The target was the phosphomevalonate dehydratase small subunit from Methanococcoides burtonii.

Target sequence: MVTIKIECRTIARGVAEGEVLLSEDALSFLGNVDPKTGVVVDPGHAIYGECIRDKILVFPHGKGSTVGSYVIYQLKKNNVSPAAMINIDSEPIVAVGAIISDIPLVDRLDKDPFTIFKNGDRVKVDSTSGFVELMDR

Starting antibody Fv, numbered sequentially along each chain: VH: QVQLVQSGAEVKKPGASVKVSCKASGYTFTSGYMHWVRQAPGQGLEWMGRILPYSGETKYAPRLQDRVTMTRDTSTSTVYMELSSLRSEDTAVYYCARYYSIDRFYWGQGTTVTVSS VL: DVVMTQSPLSLPVTLGQPASISCKSSQSFVYSFEKRHLNWFQQRPGQSPRRLIYEASKRASGVPDRFSGSGSGTDFTLKISRVEAEDVGVYYCMQTISSPWTFGQGTRLEIK

Folding the sequences together gives this model.
Amino acid sequence: MVTIKIECRTIARGVAEGEVLLSEDALSFLGNVDPKTGVVVDPGHAIYGECIRDKILVFPHGKGSTVGSYVIYQLKKNNVSPAAMINIDSEPIVAVGAIISDIPLVDRLDKDPFTIFKNGDRVKVDSTSGFVELMDR
Amino acid sequence: QVQLVQSGAEVKKPGASVKVSCKASGYTFTSGYMHWVRQAPGQGLEWMGRILPYSGETKYAPRLQDRVTMTRDTSTSTVYMELSSLRSEDTAVYYCARYYSIDRFYWGQGTTVTVSS
Amino acid sequence: DVVMTQSPLSLPVTLGQPASISCKSSQSFVYSFEKRHLNWFQQRPGQSPRRLIYEASKRASGVPDRFSGSGSGTDFTLKISRVEAEDVGVYYCMQTISSPWTFGQGTRLEIK
């Protein structure tokens, strides 16, 4: 097994590993995600019908209501949260949600996450140390 | 359907500046980077840099970084590339390009910039 | 910077015959996450480039099956099984794993 290490900025500390789910659309946690199931329920969203539970969830940034931080917390309490999150550039709603929920969050990766990663890639997010590892099967 | 529509051809004198626009449609403008690539006559392609429309953050090729500025206007879904202190070697076709996922790569139609005295 | 070197730079081909274009990189692209960033583009006269191949070997949408890509490490090949008149143009290999993106010098394909 070979890995590539990608440096990043730490937003919410922690370490997690999982399968990448890429969302080309920005994510509104209040409107797009069911907090009971972790399923994306907005039919117009790029990842409609996908479950974010235990994924390394990659999306460009959050959008929408400031209540989104609380929805991220609900996802965690319901055991259906992502294992970690990666943004291109994080905004405060998702950042606060990740911190209060103990979900690792990084942004500003040295490489574009939407072109370096592919759906189903195995990735370790080491937000505490400030890097992401992409694993080659 | 993704479209990248660029501004028209320009003729400039050495020392002037040029600003090329690229209007995007068919996708969420703030999702991912826009790139600029140029091609001098009879030459290969040269990556100039990129901008993230969400934040306005840029990265430029080291060879051009002191003369190139990229900006955007989210209200019109348009990115701009400005190249200053033009020289005859800057004569080229300038392309905007979107590379958002490994399987999706789009080019604008190109903008010819001619620098001559 | 990753240097991409193409050969030949000029490729006259008889209609209906195969064509092969080589691209060598200064950086090794052995693993799948590296090869996913090896691309081939076609530029017809007067047009923008269009992508033919991504991930070293996958055809982009709408690209005819006579185009194929292969290779690993530092050596990559674009093949056209039977050249058609519409294939006239310049072909570029390109890497996107490192900034700046870099392109091969181009191979001009012409019908003799």

All structures and outcomes were computed rather than measured, with each effect judged by comparing predicted interfaces.

## Round 1

VH p.Ser31Ile + p.Tyr99Phe altered a CDR-H1 serine resting on target Pro60 and a CDR-H3 tyrosine against target Thr115. Predicted binding was essentially unchanged, and the starting design remained the parent. The isoleucine also reached target Asp25, while the phenylalanine kept the Thr115 contact, suggesting that this packing did not need a hydroxyl.

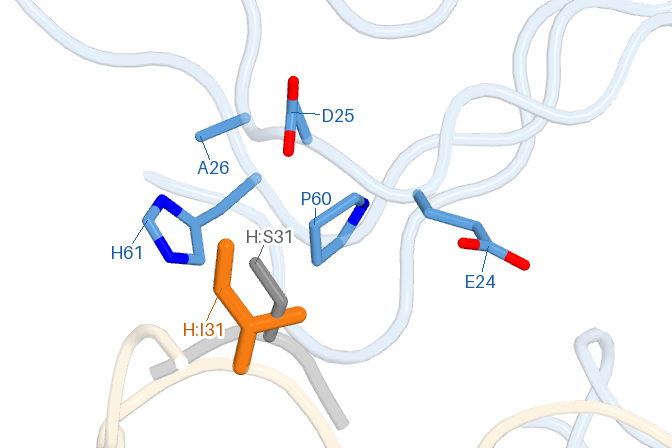
VH p.Ser31Ile near target Glu24, Asp25 and Pro60, with the old side chain gray, the new one orange and target residues blue. Each close-up shows one of several predicted models, with close polar atoms joined by dashes; only those that persist from model to model count as bonds in the text.

## Round 2

In VL p.Lys58Thr + p.Ile97Leu, the CDR-L2 lysine had lain near target Lys118, and the CDR-L3 isoleucine had touched target Ile116 and hydrogen-bonded through its backbone to Lys111. The variant was predicted to bind more tightly and became the parent. The threonine made no stable contact, and the leucine kept the backbone bond while packing against Lys111 instead of Ile116. Relief of repulsion between the lysines was a plausible cause, although neither mutation was tested alone.

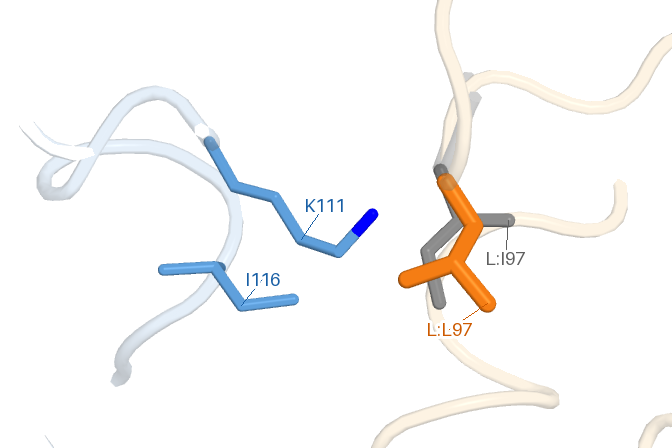
VL p.Ile97Leu beside target Lys111 and Ile116.

## Round 3

VH p.Tyr100Val + VL p.Phe33Asn + VL p.Leu97Phe changed three loops. The tyrosine had contacted target Glu24 and Phe114, the CDR-L1 phenylalanine Thr3, Ile4, Leu134 and Asp136, and the leucine Lys111. This combination was predicted to bind far more weakly and was discarded. The antibody could not be placed reliably, leaving no new contacts to interpret.

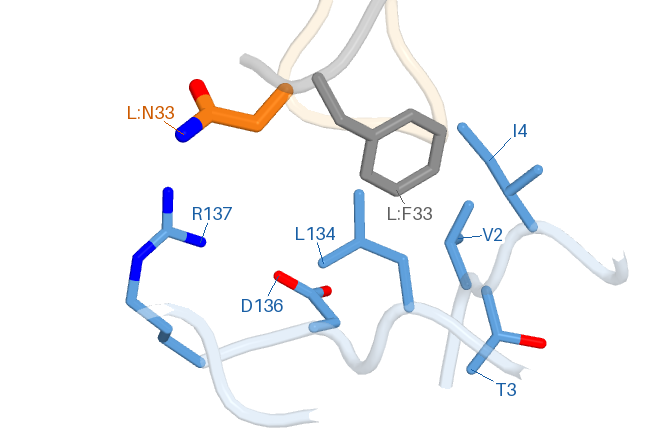
VL p.Phe33Asn with target Thr3, Ile4, Leu134 and Asp136.

## Round 4

VH p.Gly32Leu + p.Tyr54Lys + p.Tyr99Ile replaced a glycine grazing target Ile88, a CDR-H2 tyrosine against His61 and Asp89, and the tyrosine on Thr115. Predicted binding weakened, so the parent was kept. The leucine reached target Phe114 and the isoleucine retained Thr115, but the lysine touched only His61. VH Tyr100 lost its Phe114 packing and its bond to the Glu24 backbone. Crowding by the leucine or loss of the CDR-H2 ring may have contributed.

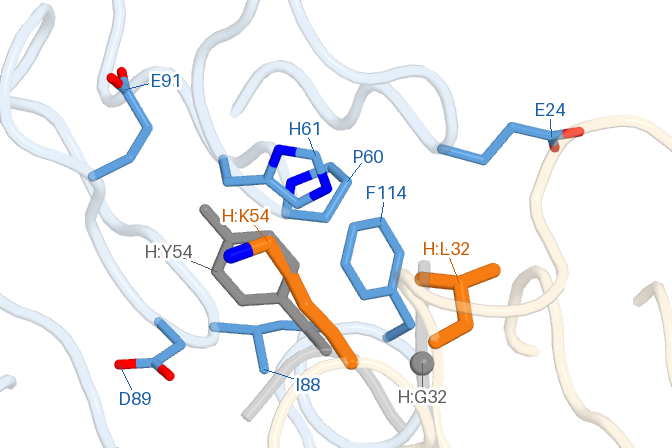
VH p.Gly32Leu + p.Tyr54Lys among target His61, Ile88, Asp89 and Phe114.

## Round 5

VH p.Tyr100Leu + VH p.Ser101Thr + VL p.Phe33Pro replaced the tyrosine on target Glu24 and Phe114, a serine sharing a backbone hydrogen bond with Phe114, and the phenylalanine over Ile4 and Leu134. The resulting Fv was predicted to bind more tightly, and all three mutations were carried forward. Both new VH residues only brushed the target, and the backbone bond to Phe114 passed to VH Ile102. The proline kept target Leu134, while VL Tyr31 moved onto target Met1 and Thr3. The gain may have come from how the loops settled.

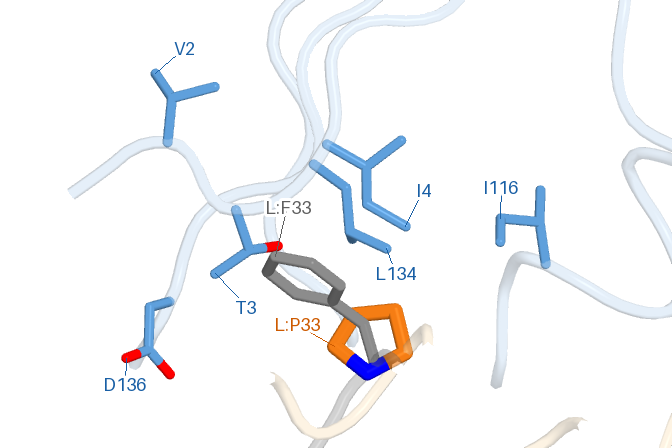
VL p.Phe33Pro with target Thr3, Ile4 and Leu134.

## Round 6

VH p.Leu100Tyr + p.Arg104Thr restored tyrosine where leucine had skimmed target Glu24 and Phe114, and replaced the CDR-H3 arginine salt-bridged to Glu24. Much weaker binding was predicted, and the pair was dropped. No dependable pose emerged. Because tyrosine had been accommodated in earlier parents, loss of the salt bridge was the likelier cause.

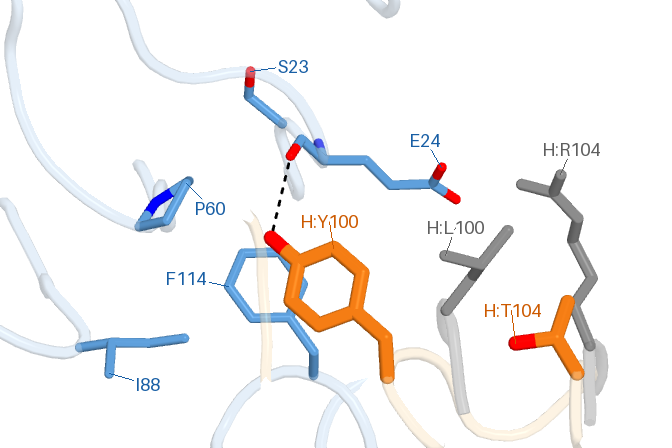
VH p.Leu100Tyr + p.Arg104Thr with target Glu24 and Phe114.

## Round 7

Before VH p.Thr28Ser + VH p.Arg104Tyr + VL p.Leu97Tyr, the threonine had hydrogen-bonded to target Asp25, the arginine had paired with Glu24, and the leucine had contacted Lys111. The variant was predicted to bind far more weakly and was set aside. Its placement was uncertain, although removal of the positive charge facing Glu24 was again a possible explanation.

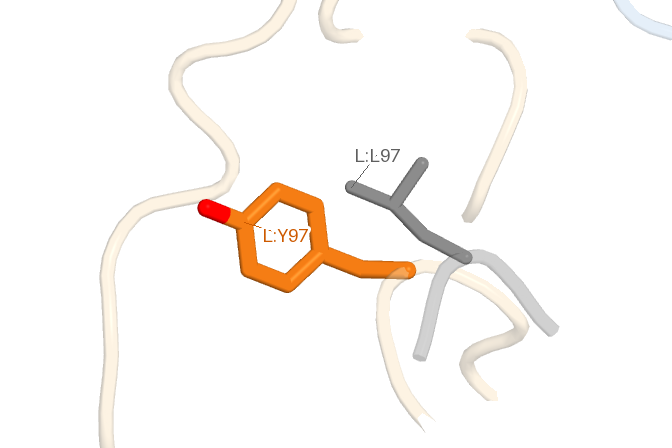
VL p.Leu97Tyr, with the parent superimposed on the variant's pose and no target residues drawn.

## Round 8

VH p.Tyr54Asn + VL p.Arg36Ile exchanged the ring on target His61 and Asp89 and a CDR-L1 arginine. That arginine had formed a salt bridge with target Asp121, bonded to the Ile116 backbone and lain against Lys118. Predicted binding fell sharply, and the parent stood. The pose shifted, with the asparagine making only marginal contact and the isoleucine no lasting contact. A hydrocarbon side chain could not replace the arginine's polar bonds, though either mutation may have contributed.

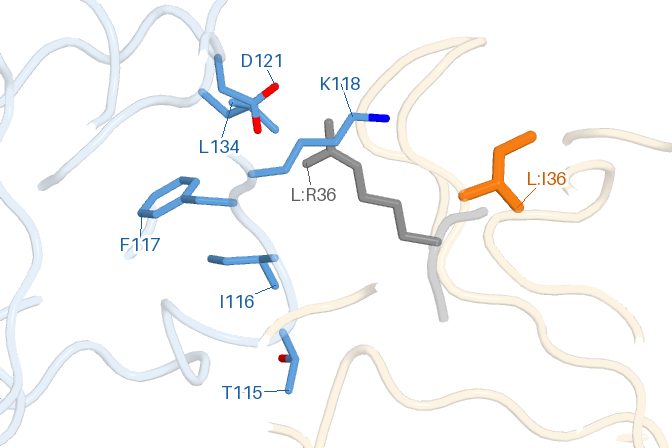
VL p.Arg36Ile with target Ile116, Lys118 and Asp121.

## Round 9

VL p.His37Gln + p.Ser98Asp changed a CDR-L1 histidine bonded to the target Thr115 backbone and a CDR-L3 serine at the edge of Lys111. The variant was predicted to bind about as tightly as the parent, which was retained. The glutamine bonded to both backbone and side chain of Thr115, and the aspartate formed a salt bridge with Lys111. Desolvation costs, or the lost bond between VH Thr28 and target Asp25, may have offset these additions.

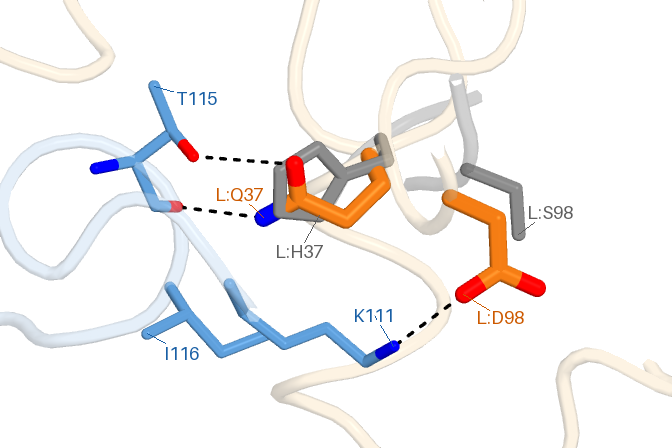
VL p.His37Gln + p.Ser98Asp beside target Lys111, Thr115 and Ile116.

## Round 10

In VH p.Ile102Leu + VL p.Pro33Asn, the isoleucine had packed against target Thr115 and Lys118 while bonding backbone to backbone with Phe114, and the proline had touched Leu134. The pair was predicted to bind much more weakly and was not kept. The leucine preserved the backbone bond but lost Lys118. The asparagine lay against target Ile4 and Leu134, and VL Tyr31 left target Met1 and Thr3. A polar amide may have suited that nonpolar patch poorly.

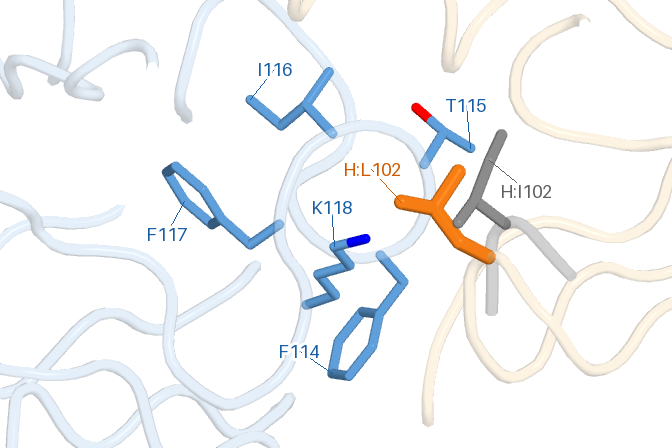
VH p.Ile102Leu with target Phe114, Thr115 and Lys118.

## Round 11

VH p.Tyr54Phe + VL p.His37Asn altered the tyrosine on target His61 and Asp89 and the histidine on Thr115. Predicted binding scarcely moved, and neither mutation was adopted. The phenylalanine kept both contacts and added target Glu91, while the asparagine hydrogen-bonded to Thr115. The ring apparently sufficed without its hydroxyl, and an amide again seemed able to stand in for histidine.

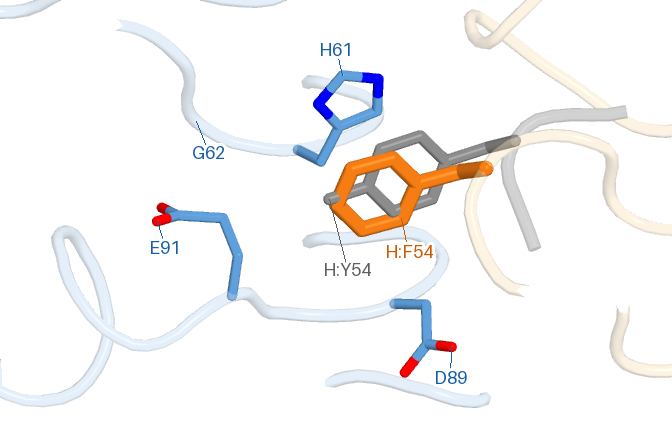
VH p.Tyr54Phe near target His61, Asp89 and Glu91.

## Round 12

VH p.Ser31Asn + p.Tyr54Asn + p.Leu100His replaced the ring on target His61 and Asp89 and two residues lightly touching Glu24 and Phe114. The variant was predicted to bind more weakly and was discarded. VH Asn31 bonded to target His61 and the Glu24 backbone, and VH His100 to target Asp112. However, VH Asn54 lost Asp89, and VH Ile102 lost its backbone bond to Phe114. The new polar bonds apparently did not repay these losses.

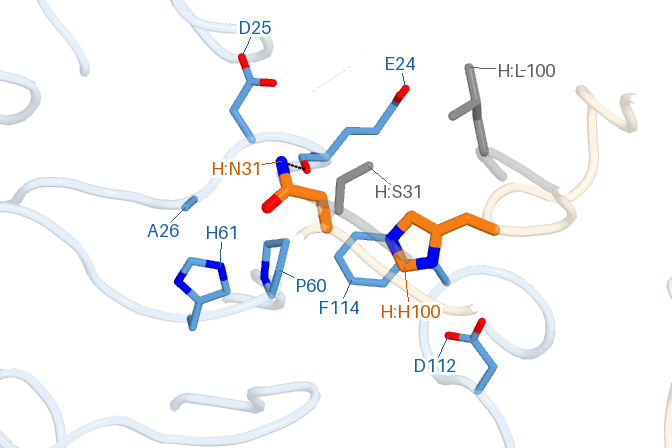
VH p.Ser31Asn + p.Leu100His among target Glu24, His61, Asp112 and Phe114.

## Round 13

VL p.His37Leu + p.Leu97Glu changed the residues hydrogen-bonded to target Thr115 and Lys111, respectively. Weaker binding was predicted, leaving the parent in place. The glutamate formed a salt bridge with Lys111, but both earlier hydrogen bonds disappeared and VL Pro33 left target Leu134. These losses probably outweighed the new charge pair.

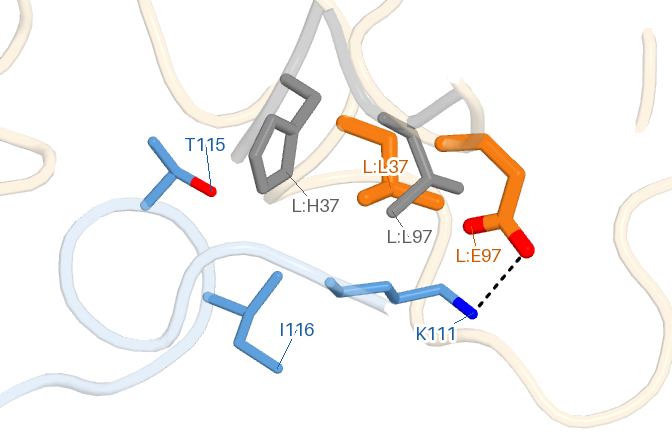
VL p.His37Leu + p.Leu97Glu with target Lys111, Thr115 and Ile116.

## Round 14

VH p.Ser31Met + VH p.Tyr33Arg + VL p.Glu34Val replaced a serine loosely adjoining target Glu24 and Pro60, a CDR-H1 tyrosine on Ile88 and Asp112, and a glutamate on Ile4. This set was predicted to bind far more weakly and was dropped. The methionine packed against target Glu24 and Phe114, and the valine kept Ile4. The arginine bonded to the target Leu109 backbone, but both it and VH Leu52 lacked contact with Ile88. Loss of that nonpolar packing and of the bond from VH Ile102 to Phe114 plausibly contributed.

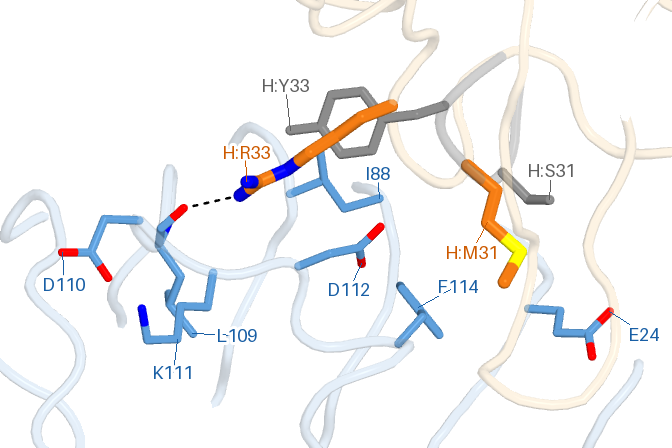
VH p.Ser31Met + p.Tyr33Arg among target Glu24, Ile88, Leu109, Asp112 and Phe114.

## Round 15

VL p.Ser32Glu + p.Leu97Ile changed a CDR-L1 serine with no persistent contact and reverted the leucine on target Lys111. Predicted binding stayed level, so the parent was retained. The glutamate found no partner, and the isoleucine kept Lys111 while regaining target Ile116. The two isomers thus appeared comparable, indirectly favoring VL p.Lys58Thr as the source of the round 2 gain.

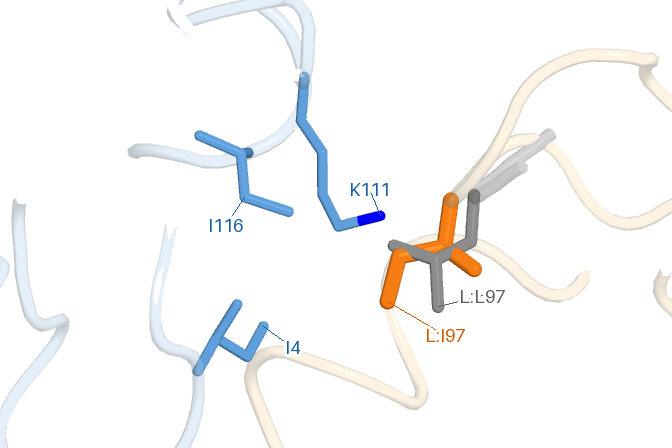
VL p.Leu97Ile near target Ile4, Lys111 and Ile116.

## Round 16

VH p.Thr28Ser + VL p.His37Leu + VL p.Ser98Gln replaced residues bonded to target Asp25 and Thr115 and the serine grazing Lys111. No appreciable change in binding was predicted, and none was carried forward. Both hydrogen bonds were lost, the leucine packed against target Ile116, and the glutamine remained peripheral. Neither bond therefore seemed essential, although new bonds from VH Thr30 and VH Ser31 may have compensated.

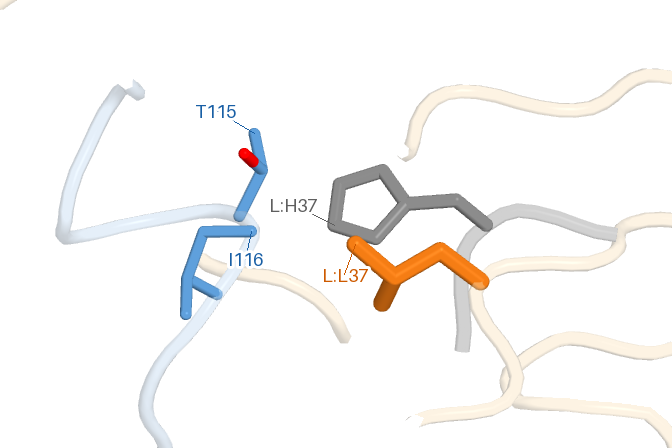
VL p.His37Leu beside target Thr115 and Ile116.

## Round 17

VH p.Arg104Tyr + VL p.His37Leu substituted the arginine paired with target Glu24 and the histidine on Thr115. The variant was predicted to bind much more weakly and was rejected. The tyrosine had no stable contact, while the leucine again lay on target Ile116. Since that leucine had been tolerated in round 16, the missing salt bridge was the probable cause.

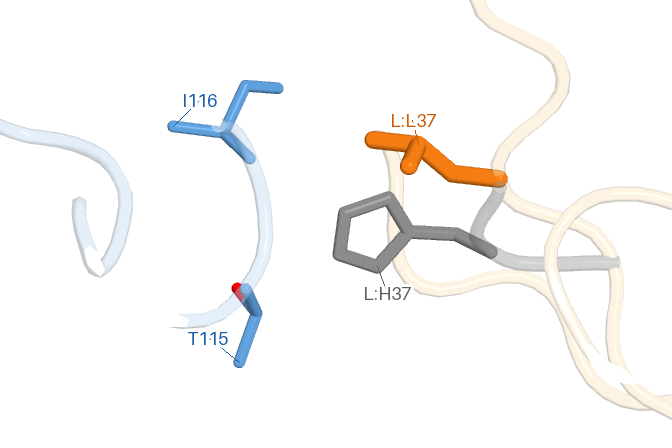
VL p.His37Leu with target Thr115 and Ile116.

## Round 18

In VH p.Thr30Gln + p.Ser55Tyr, the CDR-H1 threonine had hydrogen-bonded to target His61 and the CDR-H2 serine had just reached Asp89. Far weaker binding was predicted, and the parent was kept. Both replacements were bulkier, but without a trustworthy pose, crowding remained conjecture.

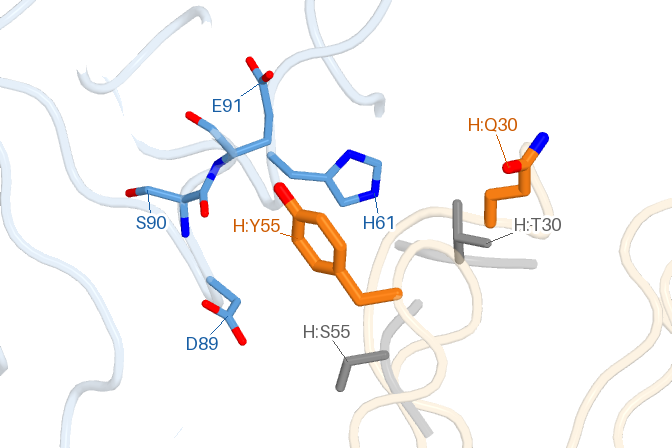
VH p.Thr30Gln + p.Ser55Tyr with target His61, Asp89, Ser90 and Glu91.

## Round 19

VL p.Ser32Glu + p.Ser99Leu replaced serines in CDR-L1 and CDR-L3, neither of which had consistently touched the target. The pair was predicted to bind more tightly and was adopted. Neither new residue engaged the target steadily, so the contacts did not explain the gain.

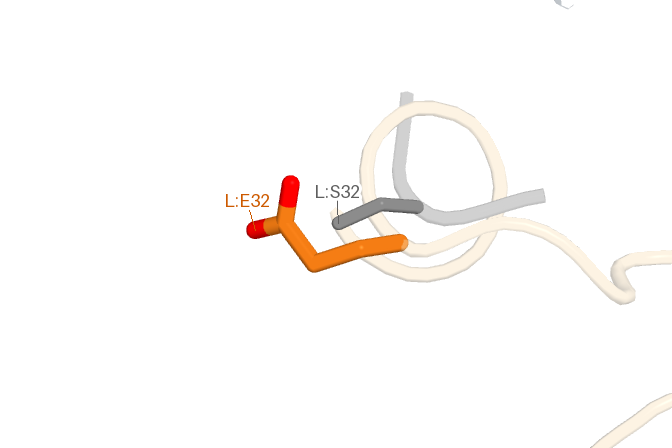
VL p.Ser32Glu, with no target residue near enough to be drawn.

## Final design and target preferences

The round 19 variant was the best overall and was predicted to bind far more tightly than the starting Fv, with a confidently modelled interface. It carried VH p.Tyr100Leu + p.Ser101Thr and VL p.Ser32Glu + p.Phe33Pro + p.Lys58Thr + p.Ile97Leu + p.Ser99Leu.

Final sequence: VH: QVQLVQSGAEVKKPGASVKVSCKASGYTFTSGYMHWVRQAPGQGLEWMGRILPYSGETKYAPRLQDRVTMTRDTSTSTVYMELSSLRSEDTAVYYCARYLTIDRFYWGQGTTVTVSS VL: DVVMTQSPLSLPVTLGQPASISCKSSQSFVYEPEKRHLNWFQQRPGQSPRRLIYEASTRASGVPDRFSGSGSGTDFTLKISRVEAEDVGVYYCMQTLSLPWTFGQGTRLEIK

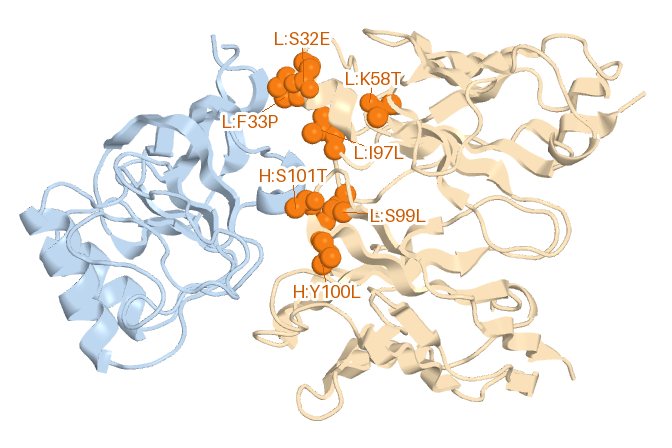
The final complex, with the target pale blue, the antibody pale orange and side chains differing from the start as orange spheres.

Although mutations were always tested in combination, the predictions favored keeping VH Arg104 opposite target Glu24 and VL Arg36 opposite target Asp121. They also favored aromatic rings at VH 33, against target Ile88, and at VH 54, against target His61 and Asp89. Along target Phe114 to Lys118, the preferred arrangement combined backbone bonding and packing by VH Ile102, a salt bridge from VL Glu55 and a neutral residue at VL 58. Proline at VL 33 beside target Leu134 and leucine or isoleucine at VL 97 fitted well, while VL 37 accepted several side chains.

The predictions disfavored combinations that removed either arginine or either ring, placed asparagine at VL 33 or an aromatic residue at VL 97, or enlarged VH 30 and VH 55 together. Extra hydrogen bonds and salt bridges brought no dependable predicted gain when existing contacts were lost alongside them.